# Side-chain replacements in a minibinder for a phasin domain-containing protein

The target is a bacterial phasin domain-containing protein.

Target sequence: MQKEIIELIEQSTETAMESARRIGELNQRTFEKMFQYQADLAAFYMDASARGLELITKAKGYQDLMAGQTALLRECGERNMAALREGMAFANESGNEYGAMFQEGVKVAREQATRATGMMKMPA

Starting binder sequence: SRRRRLLLRPAAALYAILFFLLTFKVAVAAAADDDDDDGDDDDGGDSAFDAFDRVANGEEGEKLKKAYEEADDPSEYVMVSVELFLLVLSS

Predicted structure:
Amino acid sequence: MQKEIIELIEQSTETAMESARRIGELNQRTFEKMFQYQADLAAFYMDASARGLELITKAKGYQDLMAGQTALLRECGERNMAALREGMAFANESGNEYGAMFQEGVKVAREQATRATGMMKMPA
Amino acid sequence: SRRRRLLLRPAAALYAILFFLLTFKVAVAAAADDDDDDGDDDDGGDSAFDAFDRVANGEEGEKLKKAYEEADDPSEYVMVSVELFLLVLSS
Repeated sequence: MQKEIIELIEQSTETAMESARRIGELNQRTFEKMFQYQADLAAFYMDASARGLELITKAKGYQDLMAGQTALLRECGERNMAALREGMAFANESGNEYGAMFQEGVKVAREQATRATGMMKMPA
Repeated sequence: SRRRRLLLRPAAALYAILFFLLTFKVAVAAAADDDDDDGDDDDGGDSAFDAFDRVANGEEGEKLKKAYEEADDPSEYVMVSVELFLLVLSS
């Protein structure tokens, strides 16, 4: 009885520590990807802004201005579409990872509760 | 020229907002085009670009071209562009 209680405590502690480590690793990967994505997008928009300013100040007539704006609009639109697709894929992947972790946690919690309930039915 | 510079900051902000909205209109059109694998359907994802070119080179575009040619500083060039973006977004 005392040995079985000690083993249950050790197993539950190990399970909790493993769960905390997995959550921490998932959070770290998720935030690293978020920051890289934001940096890439910010760099693109900084470049696009500089090109837009240059277009306004250096265009040689209405047609040159409009052609330049059309080209820049195409590049920004394509980049926005890529960013939207990447963001949706990231949200879906992250949601699946967190969802899978939650489902595993529920499963483990049910198993521990079943073991604890069985031990309560065998008091000494 | 001070009067013109008073218009520059709000005009630049409006330009950026409308340009950004146009980039999403283009992105949505491109997404719809990616799902079109049914063959002979030609009304694809470049309709926002077609609308921009149509407005810029059409009847209202001629009015904007005249305003651009009469303009002589960047704030007025920005306002011509803003007006064009509004017309495209509303079309």

Every structure and binding effect described here is predicted by computation rather than measured.

## Y to I at position 77, V to I at position 78

What do two isoleucines in the binder's fourth helix do?

Prediction: The modelled interface improves greatly. The starting binder has no reliable placement, whereas now both isoleucines rest against target I56. Their branched hydrocarbon side chains plausibly suit this nonpolar spot, though neither is tested alone. This design becomes the parent sequence, the best so far and the basis for further replacements.

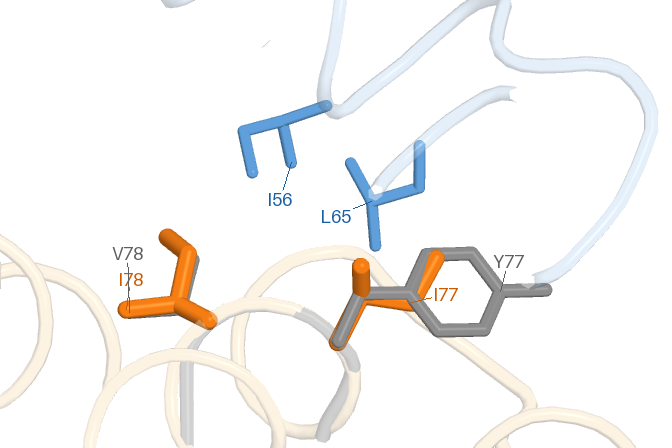
Y to I at position 77 and V to I at position 78, with old side chains gray, new ones orange, and target I56 and L65 blue. The close-ups each come from a single predicted structure, whose polar contacts are dashed; the text goes by what most predictions agree on, which may be fewer bonds.

## F to W at position 49, K to W at position 65, L to W at position 84

How does the binder fare with tryptophans in its second, third and fourth helices?

Prediction: It is expected to be a much weaker binder. In the parent sequence, F49 meets target L73 and R74, K65 meets target Y62, and L84 meets target M66. The new design cannot be placed reliably, perhaps because three bulky rings crowd the interface.

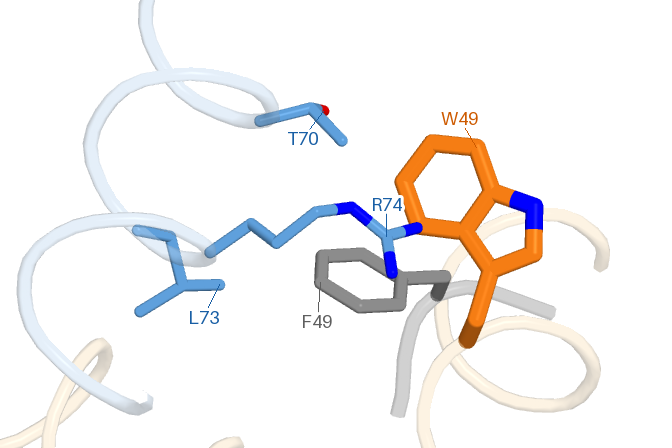
F to W at position 49, overlaid on the parent pose, with target T70, L73 and R74.

## F to W at position 19, F to N at position 52, S to N at position 81

What follows from a larger ring in the first helix and asparagines in the second and fourth?

Prediction: Predicted affinity decreases sharply, and the pose becomes uncertain. Previously, binder F19 lies against target L72, L73 and C76, F52 touches target M66, and S81 hydrogen-bonds to target Q69. Crowding, lost nonpolar contact or a disturbed hydrogen bond could each contribute.

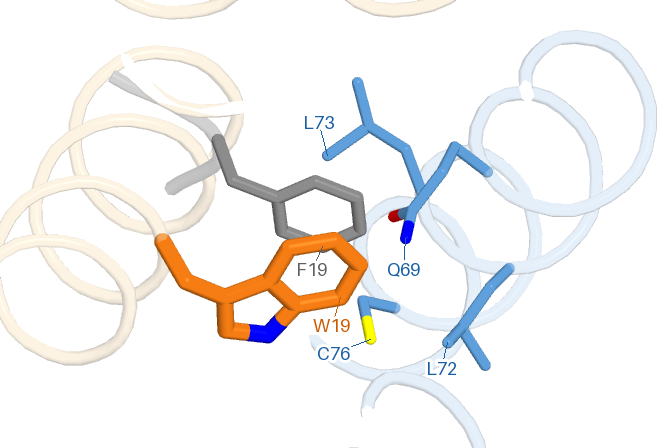
F to W at position 19, with target Q69, L72, L73 and C76.

## F to I at position 19, F to S at position 24

What happens when the first helix trades two aromatic rings for smaller groups?

Prediction: The modelled interface deteriorates severely, leaving no dependable pose. Binder F24 only grazes target N80 in the parent sequence, while F19 covers target L72, L73 and C76. That makes position 19 the likelier cause, without establishing it.

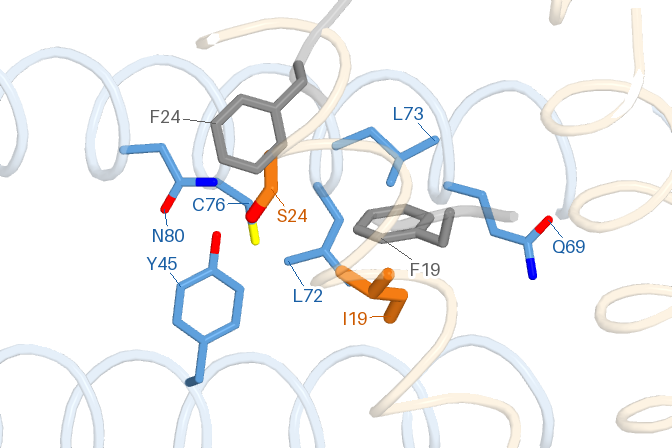
F to I at position 19 and F to S at position 24, with target Y45, L72, L73, C76 and N80.

## Y to T at position 15, F to L at position 19, T to I at position 23

How do three replacements along one face of the first helix affect the design?

Prediction: A much weaker binder is expected, with no settled placement. Besides changing F19, the design removes binder Y15, which touches target I56 and hydrogen-bonds to Q69, and binder T23, which hydrogen-bonds to target N80. Threonine probably lacks tyrosine's reach, and isoleucine has no hydroxyl to offer.

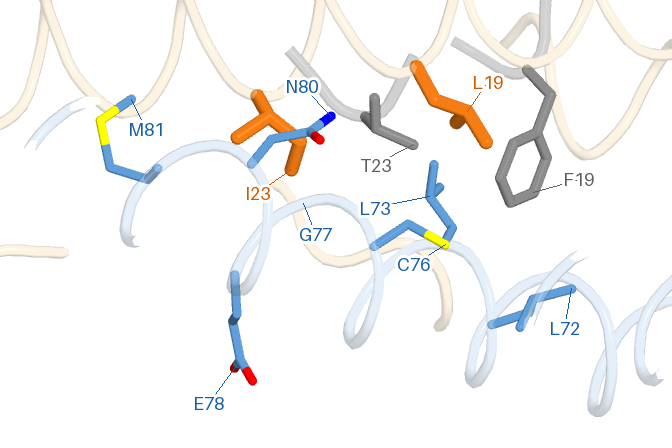
T to I at position 23 and F to L at position 19, overlaid on the parent pose, with target L72, L73, C76 and N80.

## F to Y at position 19, I to L at position 78

What comes of adding a hydroxyl in the first helix and moving a side-chain branch in the fourth?

Prediction: Predicted affinity decreases steeply, and no reliable pose remains. The hydroxyl may be unwelcome beside target L72, L73 and C76, or leucine may fit target I56 less well than isoleucine does. The two effects cannot be separated.

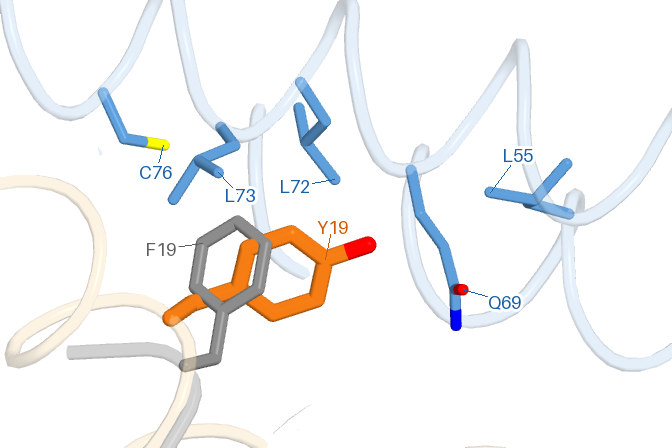
F to Y at position 19, overlaid on the parent pose, with target Q69, L72, L73 and C76.

## F to L at position 49

How does leucine compare with phenylalanine in the second helix?

Prediction: Predicted affinity increases. Binder L49 keeps the contacts with target L73 and R74. Elsewhere, binder F52 gains target L73, and binder G61 forms a backbone hydrogen bond with target Y62. The smaller side chain may let the helix settle more closely. This design becomes the parent sequence.

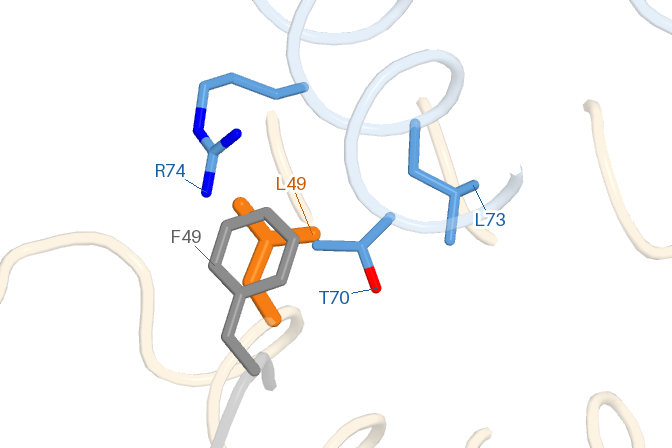
F to L at position 49, with target T70, L73 and R74.

## Y to W at position 68

What does a larger aromatic group do in the third helix?

Prediction: The modelled interface deteriorates. Binder Y68 lies against target G61, Y62 and L65, but tryptophan loses L65, suggesting a poorer fit at this loop and helix junction. A new salt bridge from binder D34 to target R85 and a hydrogen bond from binder D53 to target T70 do not compensate. Tyrosine stays.

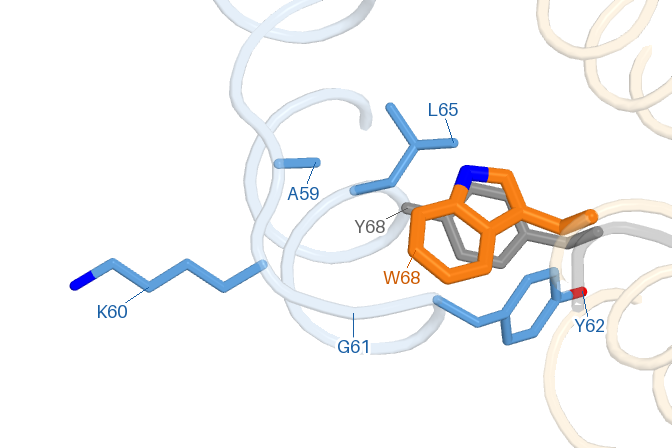
Y to W at position 68, with target G61, Y62 and L65.

## F to L at position 19

What is the effect of this first-helix replacement on its own?

Prediction: The design is expected to be a weaker binder. Leucine retains target L72, L73 and C76 and adds A48, while binder Y15 and F20 also gain contacts. The contacts therefore do not explain the decline, although a broad, flat ring may fill this nonpolar site better. F19 is retained.

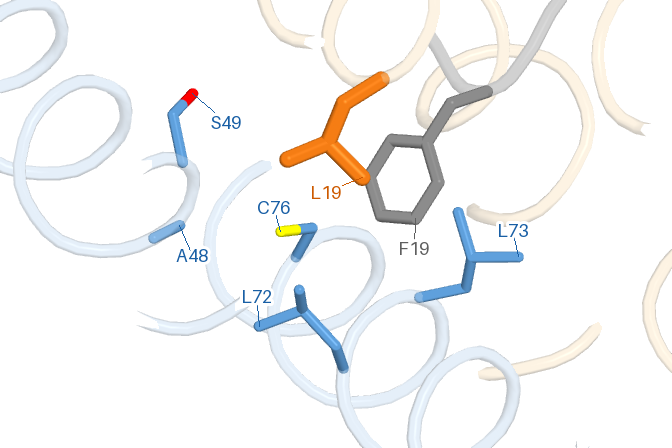
F to L at position 19, with target A48, L72, L73 and C76.

## F to Y at position 20, L to R at position 64, Y to E at position 68

How does the binder respond to a hydroxyl in the first helix and two charges in the third?

Prediction: The modelled interface deteriorates drastically, and the placement becomes unreliable. In the parent sequence, binder F20 only brushes target Y45 and N80, while L64 and Y68 both rest on target Y62. Charged groups plausibly make poor partners for that ring, though no replacement is isolated.

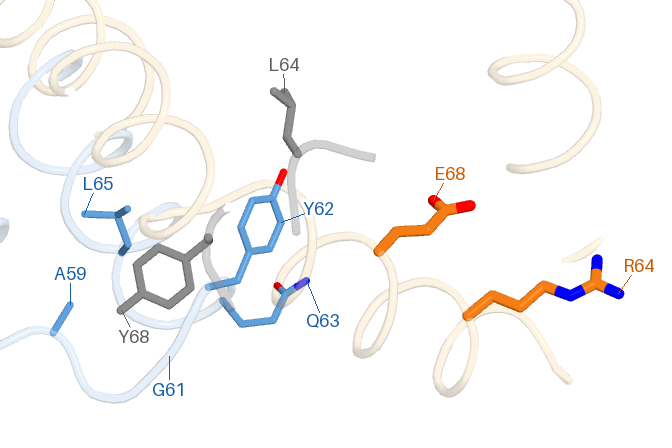
Y to E at position 68 and L to R at position 64, overlaid on the parent pose, with target G61, Y62 and L65.

## F to Y at position 52

What does a ring hydroxyl contribute in the second helix?

Prediction: Predicted affinity is essentially unchanged. Tyrosine keeps the contacts with target M66 and L73 and adds hydrogen bonds to target Q69 and the M66 backbone. These may only repay the cost of taking the hydroxyl out of water. The parent sequence keeps F52.

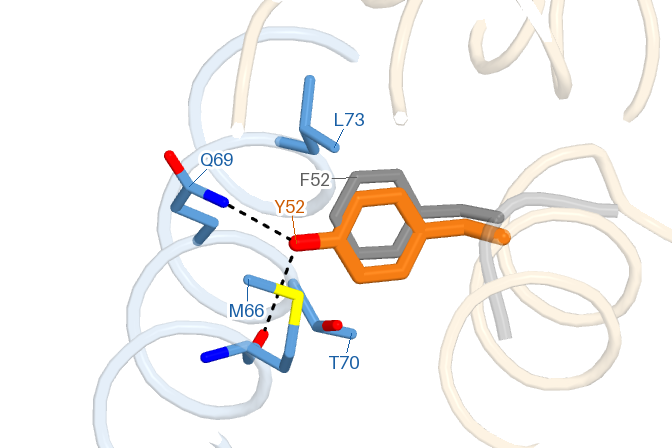
F to Y at position 52, with target M66, Q69, T70 and L73.

## D to E at position 34

What happens when an acidic side chain in a binder loop is lengthened?

Prediction: The modelled interface is about as good as before. Binder D34 has no consistent target partner, whereas glutamate forms a salt bridge with target R85. Such a pair may be worth little on a flexible, water-exposed loop. The replacement is not kept.

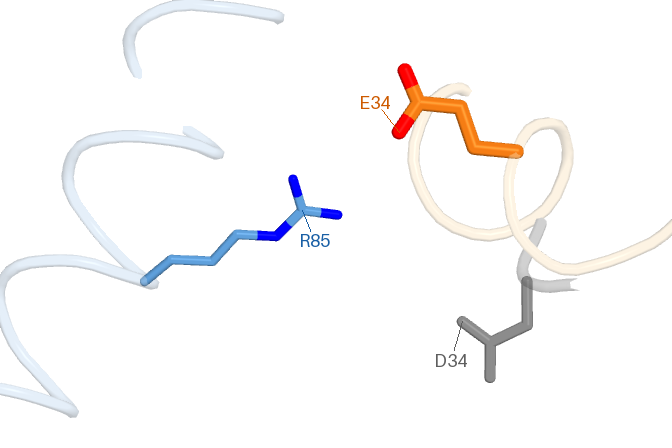
D to E at position 34, with the old binder overlaid on the new pose near target R85.

## Y to W at position 68, S to Q at position 81, S to N at position 90

How does the third-helix tryptophan fare alongside two amides in the fourth helix?

Prediction: Predicted affinity decreases greatly, with no trustworthy pose. W68 alone causes a smaller decline, so the other replacements probably add to it. Binder S81 hydrogen-bonds to target Q69 in the parent sequence, and glutamine may be too long there. Binder S90 has no regular target contact to lose.

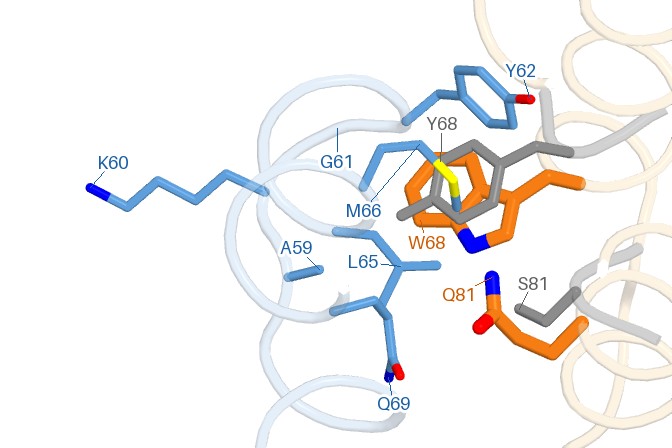
Y to W at position 68 and S to Q at position 81, with target Y62, L65, M66 and Q69.

## T to G at position 23, F to N at position 24, D to N at position 46

What results from two smaller residues in the first helix and one less charge in a loop?

Prediction: The design is expected to be a stronger binder. Binder T23 touches target C76 and hydrogen-bonds to N80, whereas glycine only skims target Y45, C76, G77 and N80. Binder N24 now hydrogen-bonds to target N80, replacing the ring's contacts with N80 and L84. Position 46 stays uninvolved.

The first helix appears to shift: binder A11 gains target L53, and A12 and Y15 gain target S49. Meanwhile, binder Y15 and N57 lose hydrogen bonds to target Q69 and Q63, respectively, and F19 leaves target C76. All three replacements enter the parent sequence, sharing the credit.

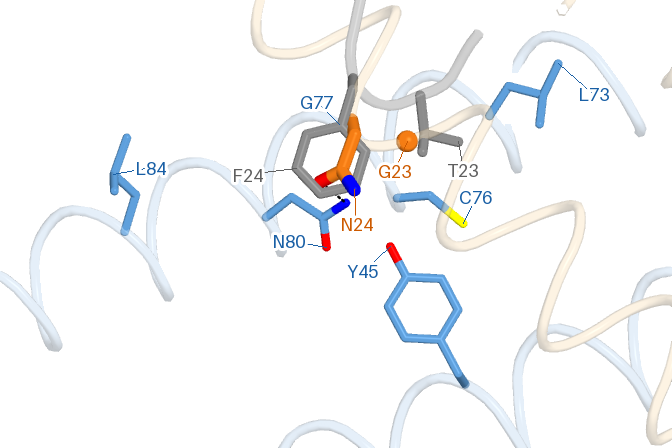
T to G at position 23 and F to N at position 24, with target Y45, C76, G77 and N80.

## G to A at position 23

What difference does one methyl group make in the first helix?

Prediction: Predicted affinity decreases. Alanine presses on target C76, and the earlier contact pattern returns, with binder A11, A12 and Y15 losing their contacts at target L53 and S49. Even a methyl seems to prevent the close approach that glycine allows. G23 stays.

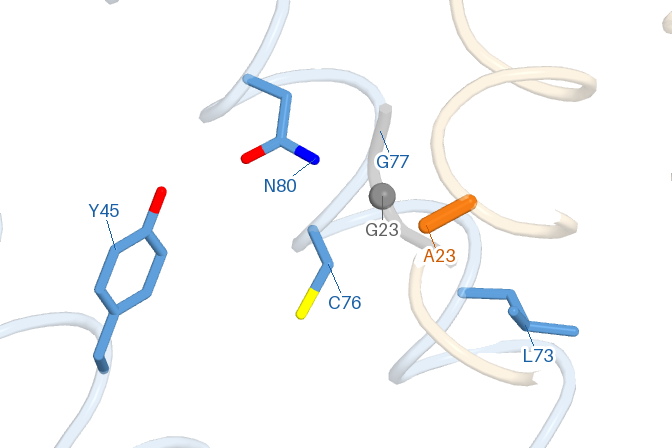
G to A at position 23, with target Y45, C76, G77 and N80.

## A to L at position 12

How does a longer nonpolar side chain behave earlier in the first helix?

Prediction: The design is expected to bind about equally well. Binder A12 makes a backbone hydrogen bond with target S49, while leucine instead lies against target S49 and L53. The exchange appears even, and alanine is retained.

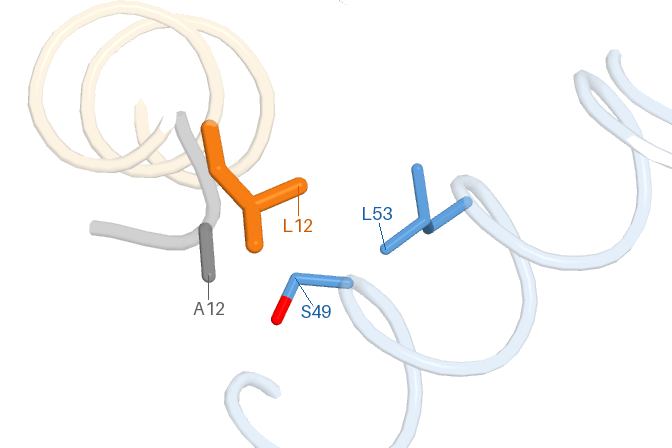
A to L at position 12, with target S49 and L53.

## G to T at position 23, F to Y at position 52

What happens when threonine returns to the first helix, with tyrosine in the second?

Prediction: The modelled interface deteriorates. Threonine contacts target L73 and C76, and the same S49 and L53 contacts vanish as with alanine. Binder Y52 hydrogen-bonds to target Q69 but loses T70. Since Y52 is neutral in an earlier parent sequence, position 23 is the likelier cause. Neither replacement is kept.

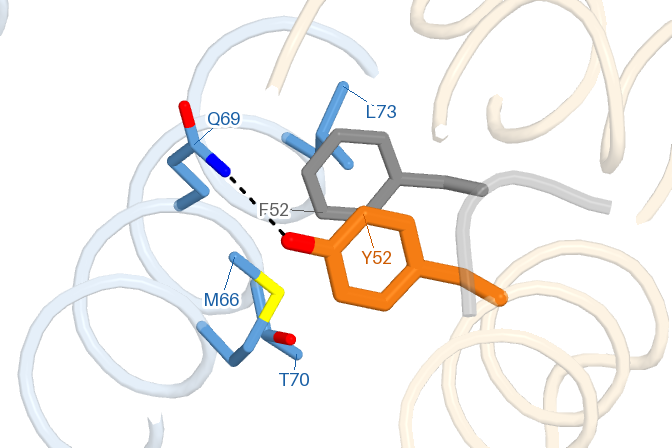
F to Y at position 52, with target M66, Q69, T70 and L73.

## L to F at position 22

How does a ring compare with leucine at this first-helix position?

Prediction: A much weaker binder is expected. Both side chains touch target L73, but binder A11 loses target L53 and F52 loses target T70. Despite new contacts with target C76, T70 and T57, the ring may wedge the surrounding helices out of position. The contacts only partly explain so large a decline, and L22 stays.

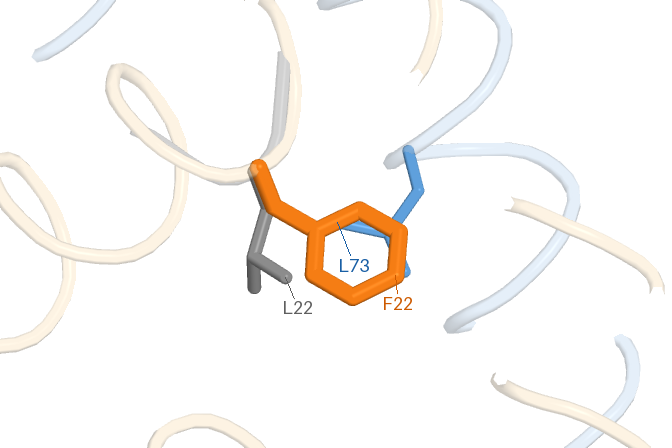
L to F at position 22, with target L73.

## What the target wants from a binder

The best design carries G23, N24, N46, L49, I77 and I78. It is expected to be a much stronger binder than the starting sequence, and its modelled pose is confident.

Final binder sequence: SRRRRLLLRPAAALYAILFFLLGNKVAVAAAADDDDDDGDDDDGGNSALDAFDRVANGEEGEKLKKAYEEADDPSEIIMVSVELFLLVLSS

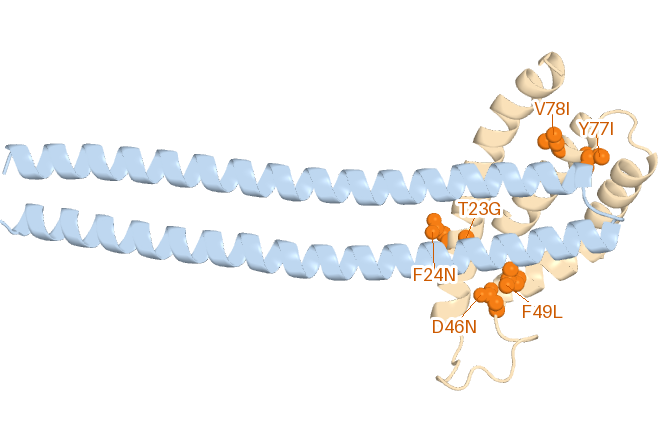
The final complex, with the target pale blue, the binder pale orange and side chains that differ from the start as orange spheres.

The predictions favor a closely fitted, mostly nonpolar interface. Binder F19 supplies a ring against target Y45, A48, S49, G52, L72 and L73, with Y15 nearby on S49, G52 and L53. Binder L22, L49 and F52 surround target L73, and leucine does better than phenylalanine at both 22 and 49. Glycine is favored at 23, beside N24 and its hydrogen bond to target N80.

Binder L64, K65 and Y68 gather around target Y62, with tyrosine preferred to tryptophan at 68. Binder I77 and I78, introduced together, finish against target I56 and L53, respectively.

The predictions argue against added bulk at binder positions 22, 23 and 68, against giving up F19 and, less certainly, against charges at 64 and 68. Extra polar contacts from positions 34 and 52 bring no clear predicted gain.